# Reading a Helical Binder Against an ANTAR Domain

The target is an ANTAR domain-containing protein from Echinimonadaceae.

Target sequence: MQEEQSVIKIMLVDDQVERAALVEATLIDNNFDVVANLPNASGLLHQIGLHMPDIVLMELDSPDRDILESLAFVNNHHPIPVVMFSEDDSQQFMQQAVEAGVSAYMTHAIDPNKVKTAIDLAMVQFRQHQALKQALIDSKAELEVRKRIERAKGLLMATQKLTEQQAHKHLRDLAMRERWRLEQAADKLIENLLPKTSDVETTKEVGCER

Starting design, a 63-residue minibinder: MLSKPLQAMIQQYKNFNKFIKKFKENDDDDDDDDDDDIEDFIQFFSLTFKIYLKKYIKVYFDQ

Every structure here is modelled, and every verdict on binding is a prediction drawn from those models, not a measurement.

## Q12N and F44V

Q: The starting design is the first working design. This round makes two replacements: Q12N in helix 1 and F44V in helix 2. What happens to the predicted binding?

A: Predicted affinity falls, so the starting design stays in place. F44 packs on the target's A97, V98, V102, S103, A104 and Y105; V44 keeps only V98 and Y105. Q12 packs on the target's Q128 and L132, while N12 just grazes Q128. The binder's K55 also loses its salt bridge with the target's E99, despite some small gains nearby. Both new side chains are smaller, which probably leaves the surface less well covered.

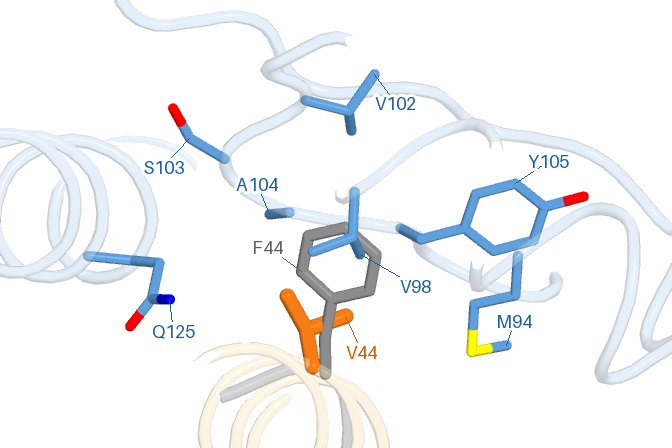
Close-up of F44V, with the old side chain gray, the new one orange and the target's residues blue, including V98, V102, A104 and Y105. Here and below, any dashes link polar atoms that lie close in one sampled model; some don't hold up in repeat predictions, and the text doesn't count them.

## L47F, F49N and Y60W

Q: Three replacements now fall along helix 2 of the same working design: L47F, F49N and Y60W. Does the helix tolerate them?

A: The predicted effect is strongly negative, and the working design is unchanged. Before the round, L47 packs on the target's M94, Q95 and V98, Y60 packs on its L143, and F49 has no lasting contact. Afterwards the model no longer places the binder with confidence, so there are no new contacts to interpret. L47F and Y60W both add bulk at the interface, which may be hard to fit, but the round cannot say which replacement matters most.

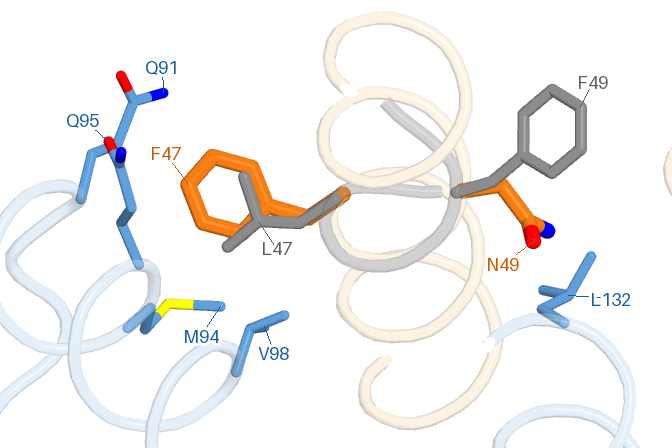
Close-up of L47F and F49N, with the target's Q91, M94, Q95, V98 and L132.

## F44L and I51V

Q: Two apolar residues of helix 2 become other apolar residues, F44L and I51V. Is staying greasy enough?

A: The modelled interface deteriorates badly, and the starting design is kept. L44 holds the target's V98, A104 and Y105 but gives up A97, V102 and S103. V51 still packs on V98 and exchanges Q95 for E99, while the binder's K55 loses its salt bridge with that same E99. Leucine is apolar but lacks phenylalanine's flat ring, so the loss probably reflects size and shape more than polarity. I51V may contribute too.

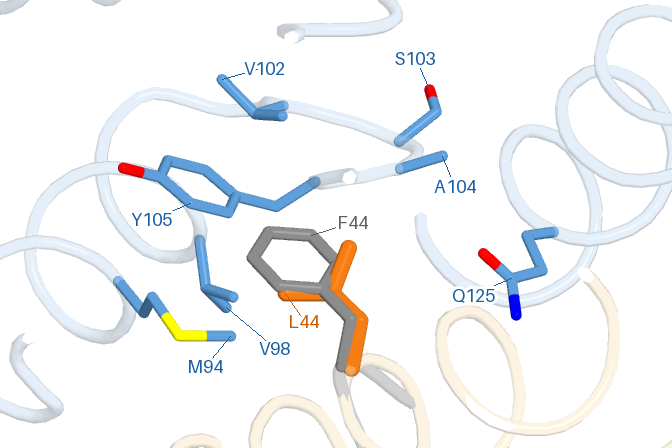
Close-up of F44L, with the target's M94, V98, V102, S103, A104, Y105 and Q125.

## F44S and Y52W

Q: One aromatic residue of helix 2 is cut down and another enlarged: F44S and Y52W. How do they fare as a pair?

A: Predicted affinity is far lower, and the working design does not change. S44 makes a hydrogen bond to the backbone of the target's Y105, but all of F44's packing disappears. W52 keeps the target's L132 and K133 and gains L136, yet loses H129. The K55 salt bridge with E99 goes as well. A single hydrogen bond from a small polar side chain probably cannot repay the loss of a large apolar one, though W52's share remains unknown.

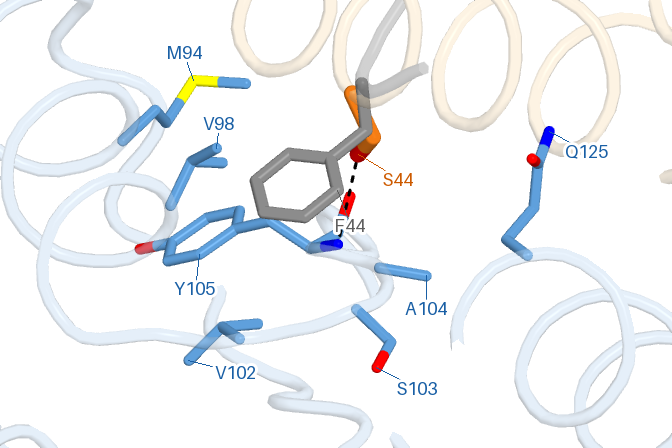
Close-up of F44S, with the target's M94, V98, V102, S103, A104, Y105 and Q125.

## K4V, D40W and Y52L

Q: K4V sits in helix 1, D40W and Y52L in helix 2. What do the three replacements do together?

A: They are expected to reduce affinity greatly, and the starting design is still the one to beat. D40 packs on the target's M106 and T107 and hydrogen-bonds to T107, through both its backbone and its side chain. Y52 packs on the target's H129, L132 and K133, whereas K4 has no steady partner. The new model is too uncertain to show what replaces these contacts. Tryptophan cannot carry aspartate's negative charge and is much bulkier, a plausible reason for trouble at 40, but the round does not separate it from the other two.

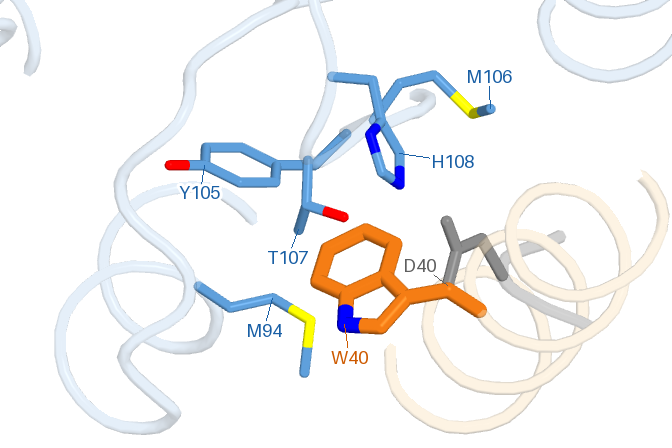
Close-up of D40W, with the target's M94, Y105, M106, T107 and H108.

## F16M, F45Y and L47Y

Q: F16M changes helix 1, while F45Y and L47Y change helix 2. Do the new side chains improve the fit?

A: Predicted affinity is lower, and the working design stands. M16 actually gains packing on the target's V124 and Q128, where F16 only brushes Q125. Y45 keeps the same light touch on Q125 and Q128 as F45. Y47 hydrogen-bonds to the target's Q91 and packs on Q91 and M94, but leaves Q95 and V98. Tyrosine's polar hydroxyl and extra size may suit this apolar patch less well than leucine does, although the round does not isolate that replacement.

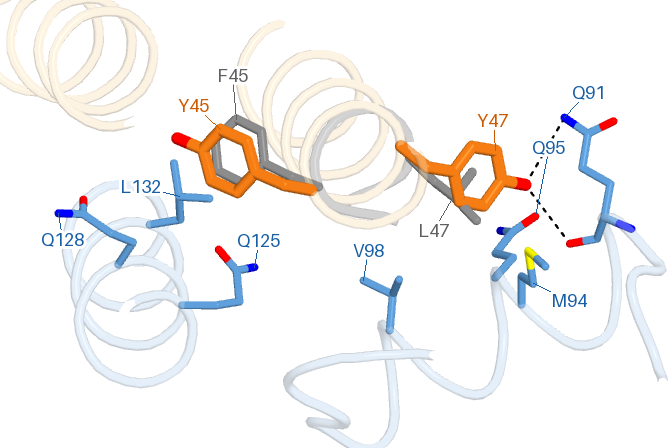
Close-up of L47Y and F45Y, with the target's Q91, M94, Q95, V98, Q125, Q128 and L132.

## F44N and T48S

Q: Helix 2 receives F44N and T48S. Can polar contacts stand in for packing here?

A: The modelled interface deteriorates, so the starting design carries on. N44 packs on the target's A104 and Y105 and hydrogen-bonds to the backbone of Y105, but contact with A97, V98, V102 and S103 is gone. S48 gains a hydrogen bond to the target's H129 and loses T48's packing on V98. K55 again loses its salt bridge with E99. The likely lesson is that the added polar contacts do not make up for the apolar contact given away.

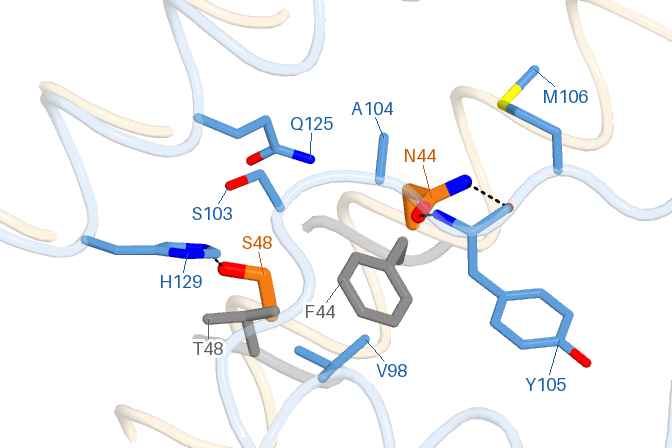
Close-up of F44N and T48S, with the target's V98, S103, A104, Y105, M106, Q125 and H129.

## I38R and Y52M

Q: Two more replacements land in helix 2, I38R and Y52M. What is the predicted effect?

A: It is negative, and the working design is not replaced. Position 38 has no steady target contact before or after. M52 holds the target's L132 and K133 and picks up L136, but loses H129. Elsewhere F16 gains packing on the target's Q125 and D40 loses packing on T107. Methionine has no aromatic ring to set against H129, which may be part of the cost; the contacts alone do not settle it.

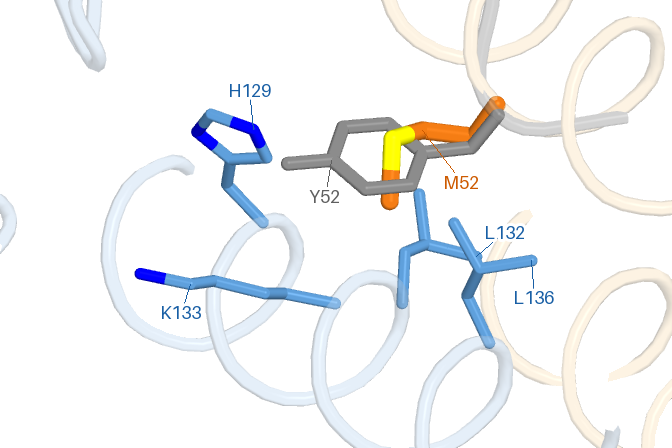
Close-up of Y52M, with the target's H129, L132, K133 and L136.

## T48D, Y56R and Y60W

Q: T48D, Y56R and Y60W all lie in the second half of helix 2. Does this stretch accept charge and bulk?

A: Predicted affinity drops steeply, and the starting design remains the working design. T48 packs on the target's V98 and H129, Y56 lightly touches L136, and Y60 packs on L143. With the replacements in place, the model gives no trustworthy placement to read. Two charged side chains where the old ones meet apolar V98 and L136 could well be unwelcome, but Y60W arrives with them and may share the blame.

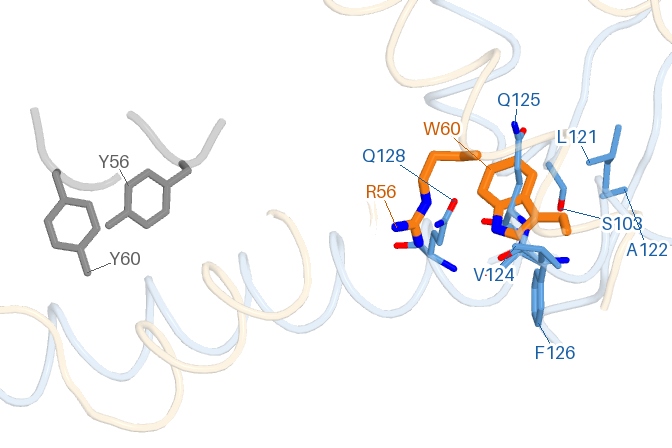
Close-up of Y60W and Y56R, the variant laid onto the earlier design's pose, with the target's S103, L121, A122, V124, Q125, F126 and Q128.

## P5F, F41I and F44M

Q: P5F is in helix 1, F41I and F44M in helix 2. Where does this apolar reshuffle lead?

A: The modelled interface is much poorer, and the working design is retained. The whole binder shifts on the target. F5 keeps A135 and swaps S139 for L136; I41 keeps M106 but trades A118 and L121 for K114; M44 now meets only M94 and M106. D33 loses its salt bridge with the target's K114, and D37 loses its hydrogen bond to H108 and sits near the like-charged D111. Because everything moves at once, no single replacement can be held responsible.

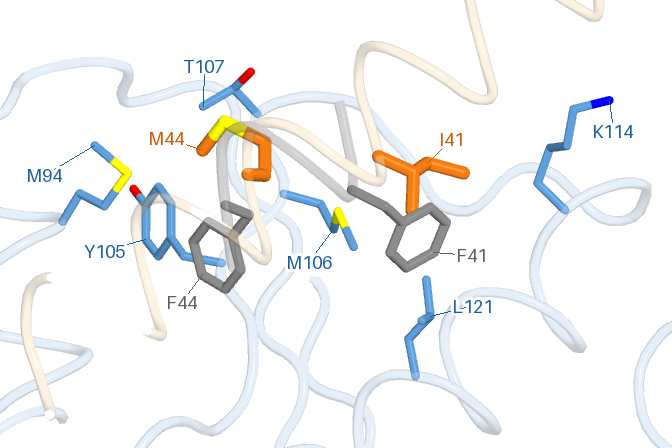
Close-up of F44M and F41I, the old binder laid onto the new pose, with the target's M94, Y105, M106, T107, K114 and L121.

## F44N and Y52E

Q: F44N returns, this time with Y52E, also in helix 2. How does the pair score?

A: Predicted affinity is far lower, and the starting design holds its place. The binder's placement becomes too uncertain for contacts to be compared. What is at stake is F44's broad packing and Y52's contact with the target's H129, L132 and K133. Glutamate puts a negative charge where tyrosine lies against apolar L132, a likely source of strain, though F44N is already part of one weaker round.

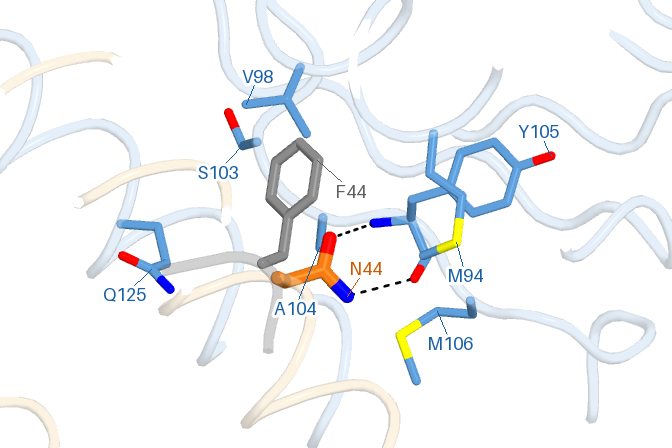
Close-up of F44N, with the target's M94, V98, S103, A104, Y105, M106 and Q125.

## D34T and D37I

Q: Near the start of helix 2, two acidic residues are replaced: D34T and D37I. What becomes of the interface?

A: It improves in the model, and the design with T34 and I37 becomes the working design. D34 has no steady contact, while T34 hydrogen-bonds to the target's K114. D37 packs on M106 and hydrogen-bonds to H108; I37 packs on M106 and K114 instead. D40 now hydrogen-bonds to H108, D36 packs on it, and M9 reaches L136. The cost is D33's salt bridge with K114. An apolar side chain probably suits M106 better than a charged one, but the two replacements are not tested apart.

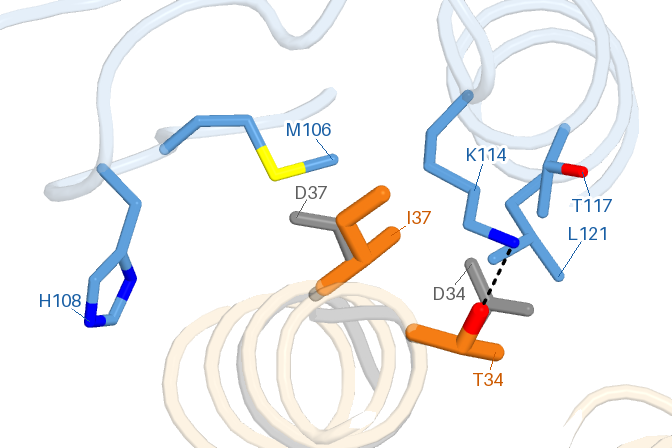
Close-up of D37I and D34T, with the target's M106, H108, K114, T117 and L121.

## Q12L and Q63K

Q: The new working design takes Q12L in helix 1 and Q63K in the loop at the chain's end. Does it gain?

A: Predicted affinity falls, so the design with T34 and I37 is kept. Q12 now packs on the target's A131 and L132, but L12 turns up against Q128 and H129. K63 barely reaches K147, where Q63 packs on L143. P5 and M9 exchange some neighbors too, with M9 losing A135 and L136. Leucine beside more polar partners is a plausible mismatch, though Q63K may also weigh in.

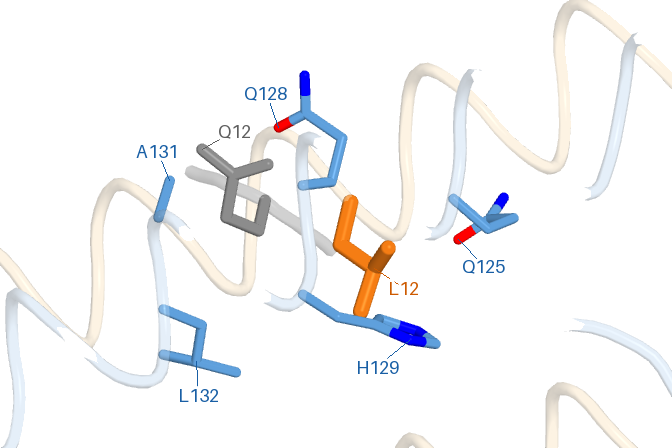
Close-up of Q12L, with the target's Q125, Q128, H129, A131 and L132.

## P5E, F16D and Y60N

Q: Helix 1 receives P5E and F16D, and helix 2 receives Y60N. Will more polar side chains help?

A: They are expected to reduce affinity sharply, and the working design survives intact. P5 packs on the target's A135, D138 and S139; E5 instead sits close to E142. D16 keeps F16's packing on Q128 and adds a hydrogen bond to it. N60 hydrogen-bonds to S139, whereas Y60 packs on S139 and hydrogen-bonds to E142. M9 also loses A135 and L136. Repulsion between E5 and the target's E142 is a likely penalty, but not necessarily the only one.

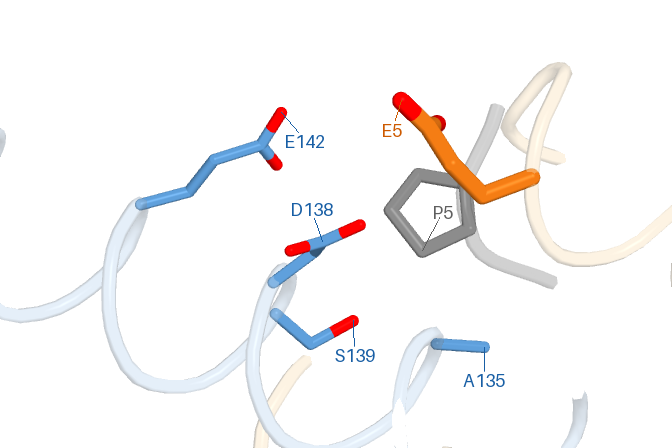
Close-up of P5E, with the target's A135, D138, S139 and E142.

## F16H, F41L and Q43K

Q: F16H lies in helix 1, F41L and Q43K in helix 2. What do these three replacements bring?

A: Predicted affinity rises, and all three are carried into the working design. H16 packs on the target's Q125 and Q128 and hydrogen-bonds to Q125, where F16 packs on Q128 alone. L41 keeps M106, L121 and Q125 but releases A104 and A122. K43 still packs on M94, as Q43 does. Nearby, I37 gains I110 and A118, and D33 packs on D111. Histidine can offer both a ring and a polar group to the glutamines, which may help, but the gain belongs to the set.

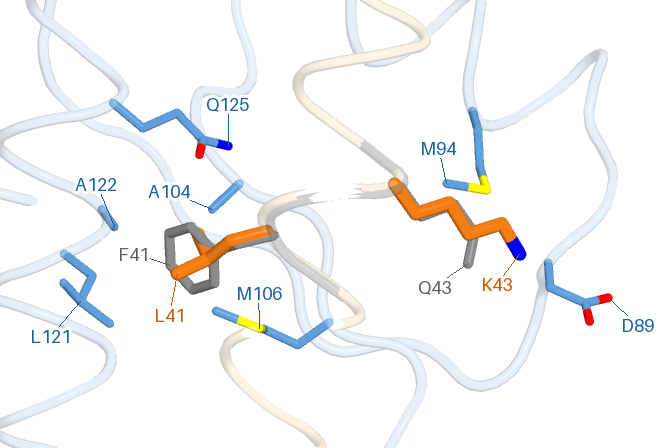
Close-up of F41L and Q43K, with the target's D89, M94, A104, M106, L121, A122 and Q125.

## The Best Design

The best design overall is the one from the F16H, F41L and Q43K round, which also carries D34T and D37I. Its predicted affinity is higher than the starting design's, and its modelled interface is confident.

Final design: MLSKPLQAMIQQYKNHNKFIKKFKENDDDDDDDTDDIIEDLIKFFSLTFKIYLKKYIKVYFDQ

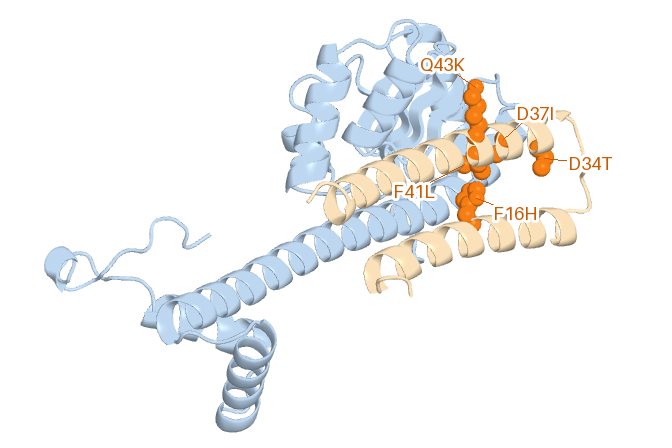
The whole final complex, target pale blue and binder pale orange, with the side chains that differ from the start as orange spheres.

## What This Target Wants From a Binder

The predictions favor keeping phenylalanine at 44. It fills an apolar patch around the target's V98, V102, A104 and Y105, and every round that replaces it, with V, L, M, S or N, loses ground. Each of those rounds changes something else too, but the pattern is consistent. Leucine at 47, beside M94 and V98, also looks worth keeping: both rounds with an aromatic residue there do worse, again in company.

Tyrosine suits 52, where it meets H129 and L132; W, L, M and E all appear in weaker rounds. At 60, tyrosine is the safer choice over W or N. At 12, glutamine reaches L132, a contact that both asparagine and leucine lose.

Near the target's K114 and H108, the predictions favor a mix: acidic D31 and D40, polar T34, and apolar I37 toward I110 and A118. Position 41 accepts leucine in a successful set, while isoleucine appears only in a round where the pose shifts. Position 16 does best with histidine facing Q125 and Q128; methionine and aspartate there belong to weaker rounds.

What to avoid, then, is trimming the large apolar contacts in exchange for a lone hydrogen bond, or placing negative charge near the target's E142. Proline at 5 avoids that clash, and neither F nor E appears there in a better round. Since no replacement is tested alone, these are well-grounded starting guesses, not settled rules.